Swapping residues in an antibody against a Methylobacterium DUF1488 protein

The target was a DUF1488 domain-containing protein from Methylobacterium: MPMRLSGEEPRLDEGAAGCLTFTITDGHILVPCRVGHAALQDAFGPPGGNAMTIFRAHRDAVVDGAIRRYERSGAEGGVVTLTAADLTP

The starting antibody Fv, with heavy (H:) and light (L:) chains each numbered sequentially, was: VH: QVQLQESGPGLVEPSGTLSLTCAVSGGSLRKGDVLTWVRQTPGTGLEWIGEIDTDGMTLYNPSLKSRVTISVDKSKNQFSLKLSSVIAADTAAYYCARLTYKPGFDSYWGQGTLVTVSS VL: DIQMTQSPSSLSASVGDRVSITCRASQNIGNNYNWYQQKPGKAPKLLINALSKLASGVPSRVSGSGSGTDFTLTISSLQSEDFATYYCQQGHSDVTTFGQGTKVEIK

A model of the two together, with the target as the first chain:
Amino acid sequence: MPMRLSGEEPRLDEGAAGCLTFTITDGHILVPCRVGHAALQDAFGPPGGNAMTIFRAHRDAVVDGAIRRYERSGAEGGVVTLTAADLTP
Amino acid sequence: QVQLQESGPGLVEPSGTLSLTCAVSGGSLRKGDVLTWVRQTPGTGLEWIGEIDTDGMTLYNPSLKSRVTISVDKSKNQFSLKLSSVIAADTAAYYCARLTYKPGFDSYWGQGTLVTVSS
Amino acid sequence: DIQMTQSPSSLSASVGDRVSITCRASQNIGNNYNWYQQKPGKAPKLLINALSKLASGVPSRVSGSGSGTDFTLTISSLQSEDFATYYCQQGHSDVTTFGQGTKVEIK
């Protein structure tokens, strides 16, 4: 199966301040991902919007960015960490 | 120029439902916009009630979640707030805001409307 | 839940003074905070986005700094239009919260 969001809502990352976590999967492995609120706001905005709302409004772009980053570089340290540049093609 | 205007009853009886509409003029609601309700009292300052995107996905303040509904109607360029089972502590100035993705990342606020919960 | 605690709750200052307002988050939120200004009878106005980015039309005498849990709004030379109440805000988690506000009054 192609990589896709595992279906869980993103969560606050207890281990990386200012980040939301989510998971992508190909049906065999689960790949943890994280994206910072600053990266979401830099890529999408808007100022004052909640990070969860921004993530959900741009879910496809975030997930596509995670997949591209994973396919390019794998999961360094076991987690795919997204930057603002990763969120735009 | 984009403008926001709150409307709705200014007086609500205890246990009733507070119902407000925010009308947006001067521009259409667009994908990626965040549509927000905030209230304010002198005693509590600014309190975020919740927000909704133009696809209808909501996020609510947990302290209000059981009583709050926010909805959006893109065809009318409006979004709304309902707060059920109101009590005196819900007396506040209520503001709507549109937080826009592009162009230029901006926020637009209504002037606010006072809602009083009183018998 | 992430609480935002501002200090001071109020201050008195004169035109030309340098003022600073601090905000502390109950947990580390990185750089994900905003500052708002509000004048009586008006809606809040965004001043600073994402730590230190000034909103459109905000003068350069206004600045933001900090990281992690401690954030500061500074006005380097107070002007008459700066007498207002200031709020910090975070929207990092699934709950958006504001600080309780800091009123800046003319001395």

All structures and binding outcomes here were computed, and none was checked by experiment.

1. The binder bearing H:L59V/L:G91S was predicted to engage the target far less tightly than the starting design. H:L59 in CDR-H2 had rested against N50 and M52 (target residues carry no prefix), while L:G91 in CDR-L3 had shared a backbone-to-backbone hydrogen bond with A51. The candidate could not be placed reliably on the target. Valine may have lacked reach, or serine may have crowded a close backbone approach, but the two effects could not be separated.

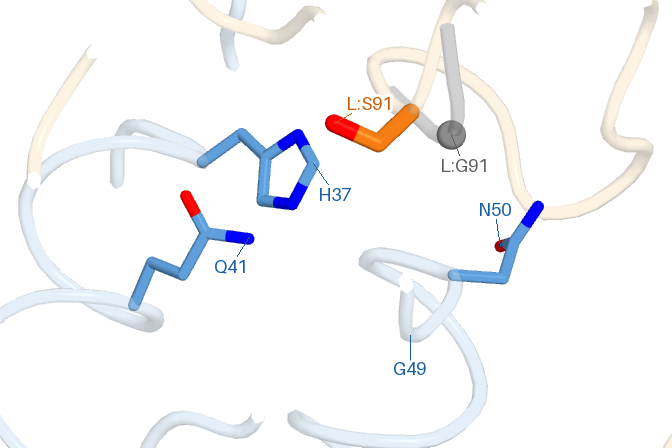
L:G91S laid onto the earlier pose, with the old side chain gray, the new one orange, and target residues H37, Q41, G49 and N50 blue. Dashes in these pictures mark polar contacts in a single prediction; some don't hold up in repeat predictions, and the text doesn't count them.

2. After H:Y101Q, modelled binding moved neither clearly up nor down, and the starting design was kept. This CDR-H3 tyrosine had leaned on F44 and H58. Glutamine instead hydrogen-bonded to H58, and L:H92 picked up a bond to the backbone of C19. The new polar contacts may have offset the lost ring packing.

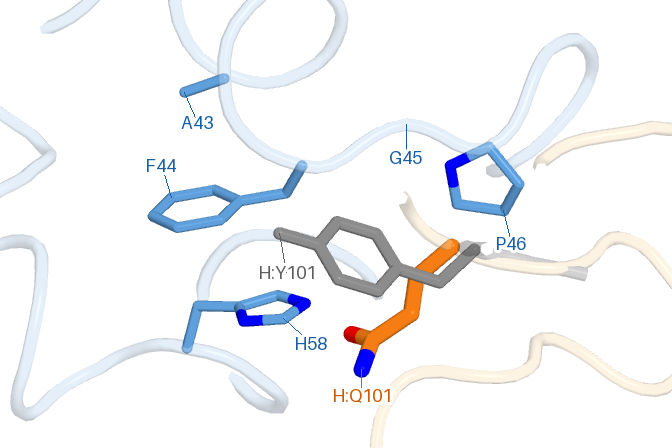
H:Y101Q beside target residues A43, F44, G45, P46 and H58.

3. With L:N28G/L:G91R, the binder ended up far worse in predicted binding, and both swaps were dropped. L:N28 in CDR-L1 had touched A17, and L:G91 had bonded to the A51 backbone; afterward, no trustworthy binding arrangement emerged. A long, charged arginine is hard to accommodate where a glycine lies close to its partner, though removing the L:N28 side chain could also have contributed.

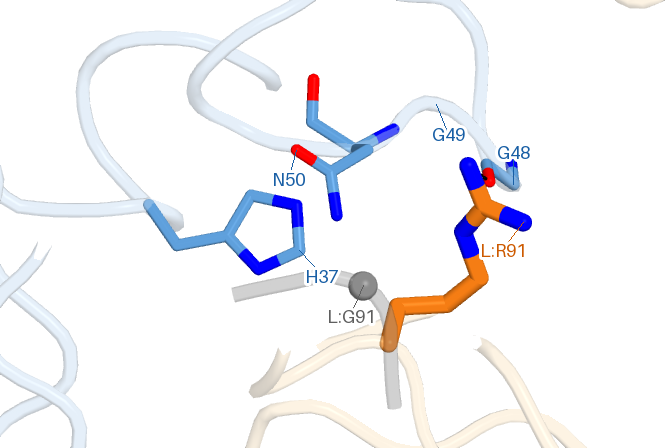
L:G91R with target residues H37, G48, G49 and N50.

4. For H:L59S/L:D94S, the predicted outcome was a large loss of affinity, so the starting design stayed. H:L59 had packed against N50 and M52, which L:D94 in CDR-L3 only grazed. The candidate's placement was too uncertain to read new contacts. Both attempts to shorten H:L59 had now fared badly, suggesting that its hydrophobic reach mattered, although neither tested it alone.

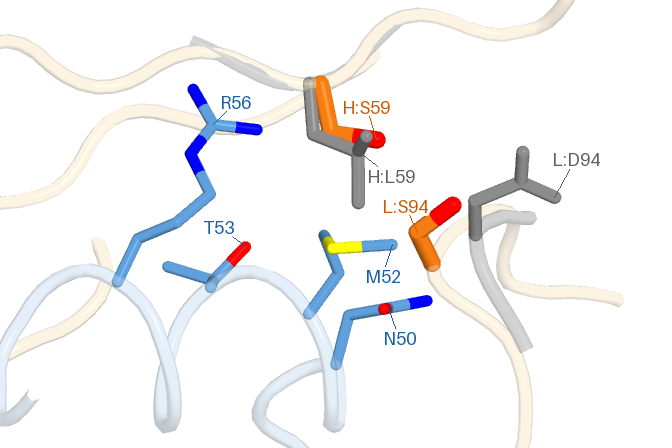
H:L59S/L:D94S laid onto the earlier pose, near target residues N50, M52, T53 and R56.

5. H:T58R was a regression in computed binding and was set aside. Threonine and arginine at this CDR-H2 position both hydrogen-bonded to R56 through their backbone, so the contacts did not explain the decline. One possibility was repulsion between the added positive charge and the target's arginine.

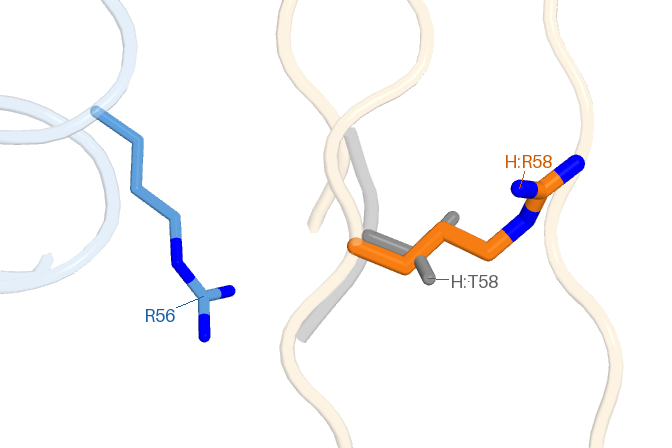
H:T58R next to target residue R56.

6. The binder carrying H:Y101W was expected to hold the target about as tightly as the starting design, which remained in place. Tryptophan kept the tyrosine's contact with F44 and exchanged H58 for G45, P46 and P47. The larger ring spread along more of this target loop, yet touching more residues brought no evident advantage.

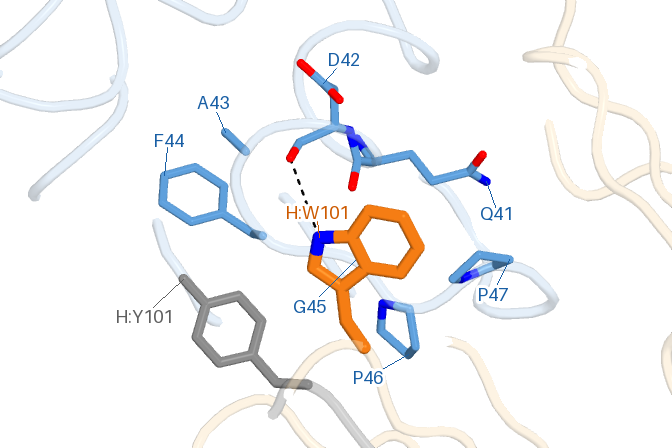
H:Y101W alongside the target stretch from Q41 to P47.

7. After L:N32M, modelled binding moved upward, and this candidate became the best design so far. The CDR-L1 asparagine had contacted H37 and hydrogen-bonded to the A38 backbone. Methionine gave up that bond and lay across H37, A38 and Q41, suggesting that this helical surface suited a flexible, nonpolar side chain. Elsewhere, the L:G91 backbone gained a hydrogen bond to N50 and L:H92 gained one to the C19 backbone, while H:E51 stopped packing against N50.

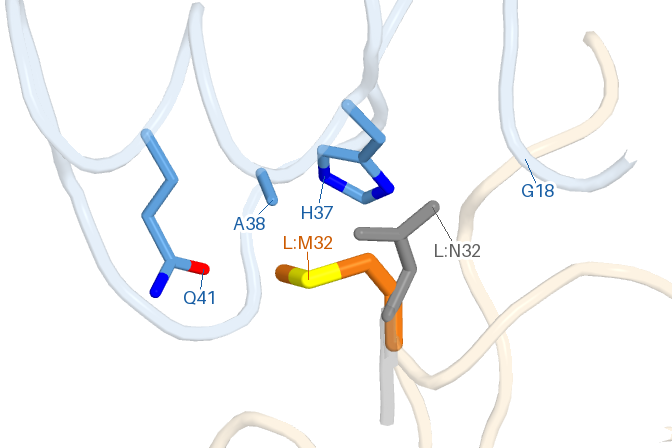
L:N32M among target residues G18, H37, A38 and Q41.

8. As for L:I29H/L:Q89Y, the binder ended up with better predicted binding, and both swaps were carried forward. In CDR-L1, histidine merely brushed A17 and G18, as isoleucine had. In CDR-L3, L:Q89 had by now only a faint contact with G48, whereas tyrosine packed against it and hydrogen-bonded to its backbone. H:E51 also regained its packing against N50, and L:H92 reached L20 and H37. A hydroxyl-bearing ring suits the exposed backbone of a glycine, but neither swap was tested alone.

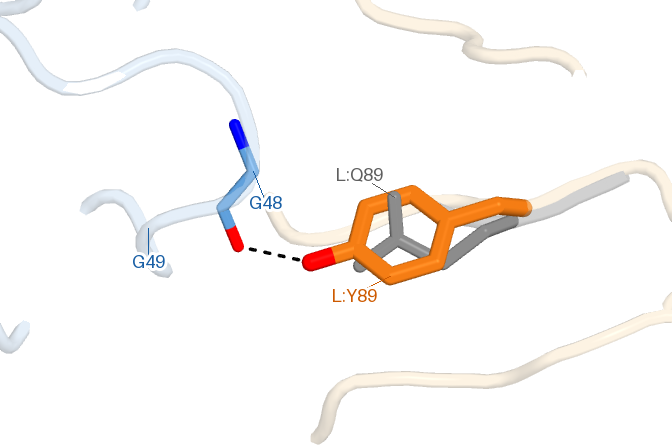
L:Q89Y with target residues G48 and G49.

9. For H:K102G, the prediction was essentially no change in affinity, and the swap was not adopted. The CDR-H3 lysine had hydrogen-bonded to the backbone of D42, while glycine made no lasting contact. That bond apparently contributed little, perhaps because holding a flexible lysine still and stripping away its water cost about as much as the bond returned.

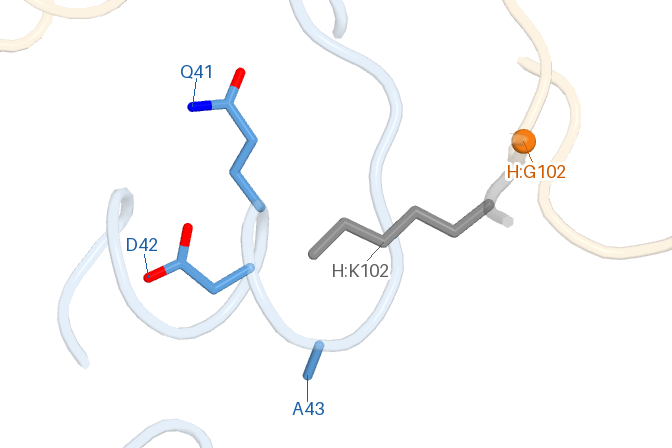
H:K102G near target residues Q41, D42 and A43.

10. H:K31S was a step back from the best design so far in modelled binding, so lysine stayed. From CDR-H1 it had reached the backbone of A57, in a target helix, to form a hydrogen bond. Serine kept no stable contact and was probably too short to bridge the gap. Two similar-looking lysine contacts thus seemed to differ in value.

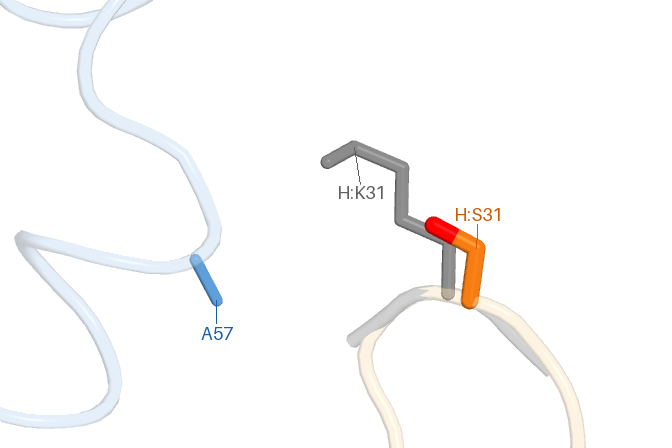
H:K31S beside target residue A57.

11. The binder bearing L:G91V was predicted to engage the target less tightly than the best design so far and was discarded. Glycine's backbone had hydrogen-bonded to N50 and A51; valine replaced those bonds with packing against H37, G48 and N50. New hydrogen bonds linked H:E51 to N50 and the L:S93 backbone to A51 and M52, but L:N28 lost its packing with A17, L:M32 with Q41, and L:H92 with L12. This single swap suggested that a side chain here unsettled the light chain's fit, consistent with the serine and arginine candidates.

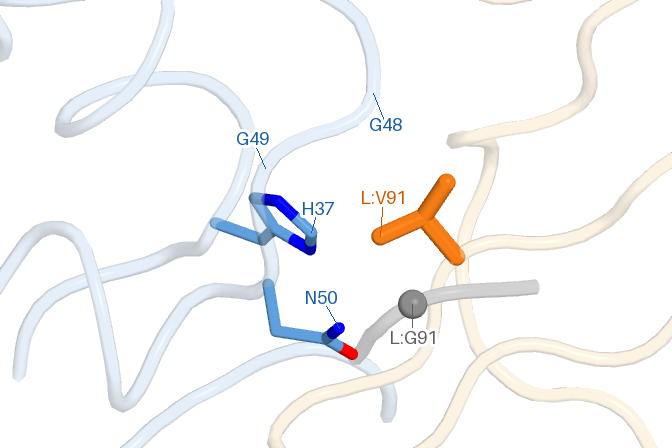
L:G91V amid target residues H37, G48, G49 and N50.

12. After L:G30V/L:Y89I, computed binding moved sharply downward, and neither swap was kept. L:G30 in CDR-L1 had skimmed A17 and G18, and L:Y89 had both packed against and bonded to G48. Neither replacement held a consistent contact. L:H29 gained a backbone-to-backbone bond with G18, while L:N28 lost touch with A17. Losing the tyrosine's ring and hydroxyl was a plausible cause, though valine may also have reshaped CDR-L1.

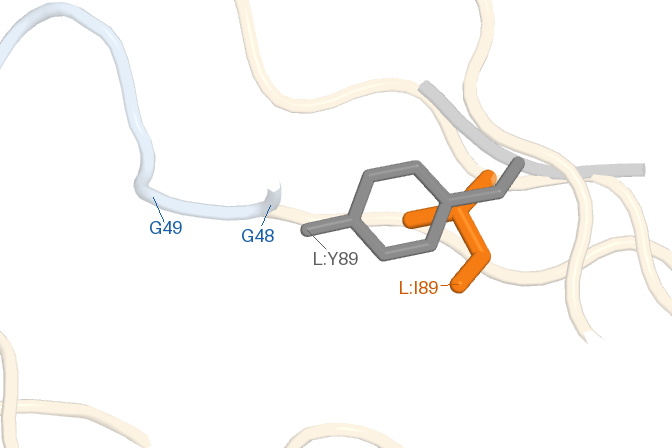
L:Y89I with target residues G48 and G49.

13. With H:Y101F, the binder was predicted to bind about as well as before, and tyrosine was retained. In the best design so far, it had contacted F44 and hydrogen-bonded to the A43 backbone. Phenylalanine, lacking the hydroxyl, lost that bond and sat against F44 and G45. Taken with glutamine and tryptophan, this pointed to a tolerant position.

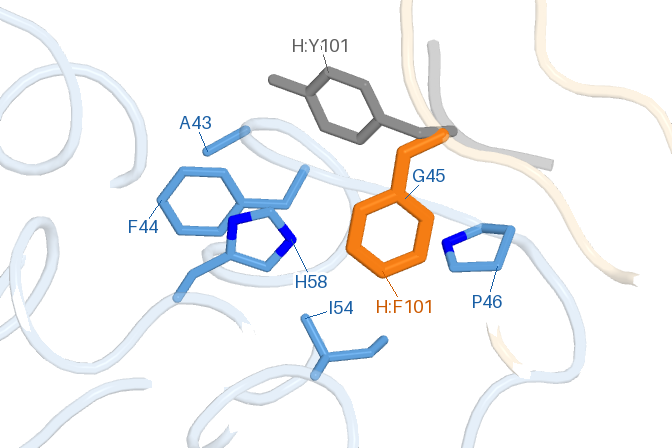
H:Y101F near target residues A43 to P46, I54 and H58.

14. For H:F105P, the predicted outcome was a gain of affinity, making this the best design so far. The CDR-H3 phenylalanine had rested on P47, whereas proline had no persistent target contact. Neighboring H:D106 took up packing against P47, while L:N49 lost its packing there and H:Y101 lost its own with F44. These contacts did not readily explain the gain. Because proline restricts the backbone, it may have favored a loop shape that fitted the target.

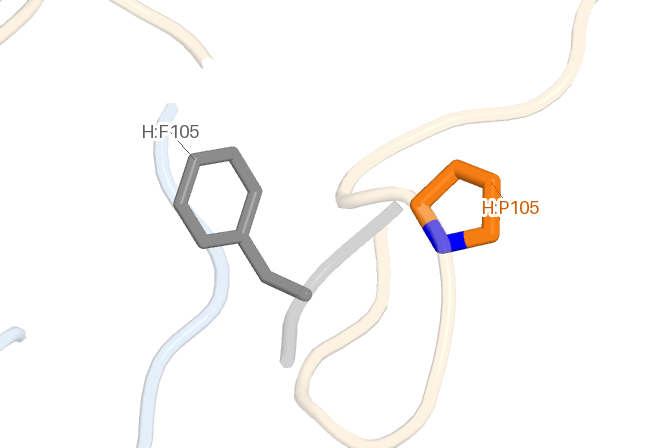
H:F105P, with the old binder laid onto the new pose and no target residue close enough to draw.

15. L:S93T brought no appreciable change in expected binding and was not taken forward. Both residues at this CDR-L3 position touched L12 and used their backbone to hydrogen-bond to N50. Threonine's extra methyl group seemed to fit without finding anything new to contact.

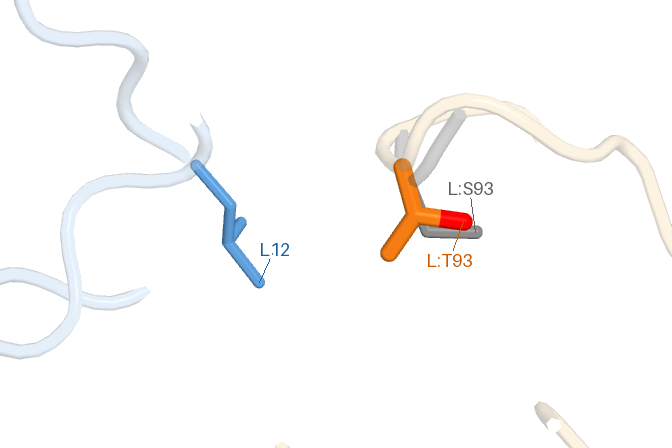
L:S93T next to target residue L12.

16. The binder carrying H:E51S was predicted to hold the target far less tightly than the best design so far, so glutamate stayed. This CDR-H2 residue had packed against N50 and T53 and hydrogen-bonded to both, reaching N50 at its backbone. With serine, no dependable complex was obtained. The short side chain probably could not replace glutamate's reach and multiple hydrogen-bond acceptors.

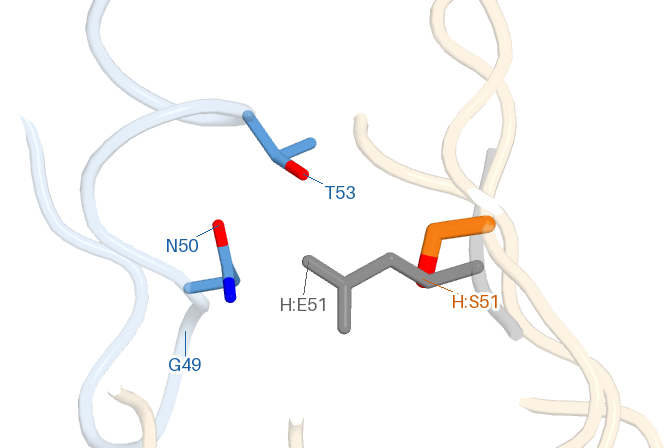
H:E51S with target residues G49, N50 and T53.

The best design overall came from candidate 14 and combined H:F105P with L:I29H/L:N32M/L:Q89Y. It had a confidently modelled interface and far better predicted binding than the start.

Its sequence was: VH: QVQLQESGPGLVEPSGTLSLTCAVSGGSLRKGDVLTWVRQTPGTGLEWIGEIDTDGMTLYNPSLKSRVTISVDKSKNQFSLKLSSVIAADTAAYYCARLTYKPGPDSYWGQGTLVTVSS VL: DIQMTQSPSSLSASVGDRVSITCRASQNHGNMYNWYQQKPGKAPKLLINALSKLASGVPSRVSGSGSGTDFTLTISSLQSEDFATYYCYQGHSDVTTFGQGTKVEIK

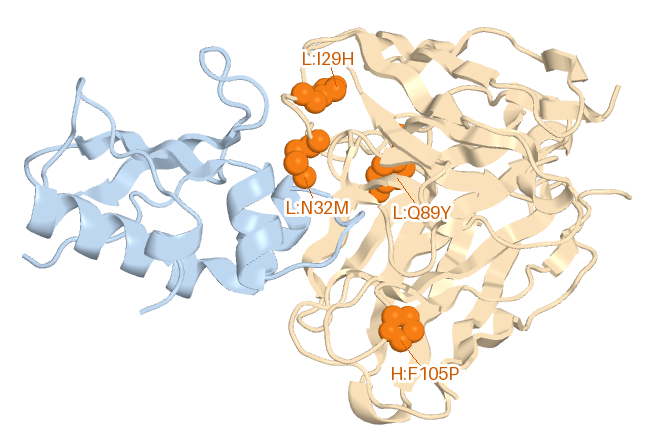
The whole final complex, with the target pale blue, the binder pale orange, and side chains that differ from the start as orange spheres.

The predictions favored a binder that closely fitted the target's P46 to N50 loop and the helical residues just after it. The clearest preferences, each backed by a single swap, were glutamate at H:E51 to bond with N50 and T53, glycine at L:G91 to bring the backbone close to N50 and A51, and a long hydrogen-bond donor at H:K31 to reach A57. They also favored flexible, nonpolar L:M32 against H37 and A38, and proline at H:P105, perhaps for loop shape. Tyrosine at L:Y89 against G48 and leucine at H:L59 against N50 looked worth keeping, although that evidence came only from paired swaps, as did the unresolved role of L:H29.

The changes to avoid, by these predictions, were adding a side chain at L:G91, shortening H:E51 or H:K31, and placing arginine at H:T58 near R56. H:Y101, H:K102 and L:S93 tolerated the replacements tried without benefiting from them.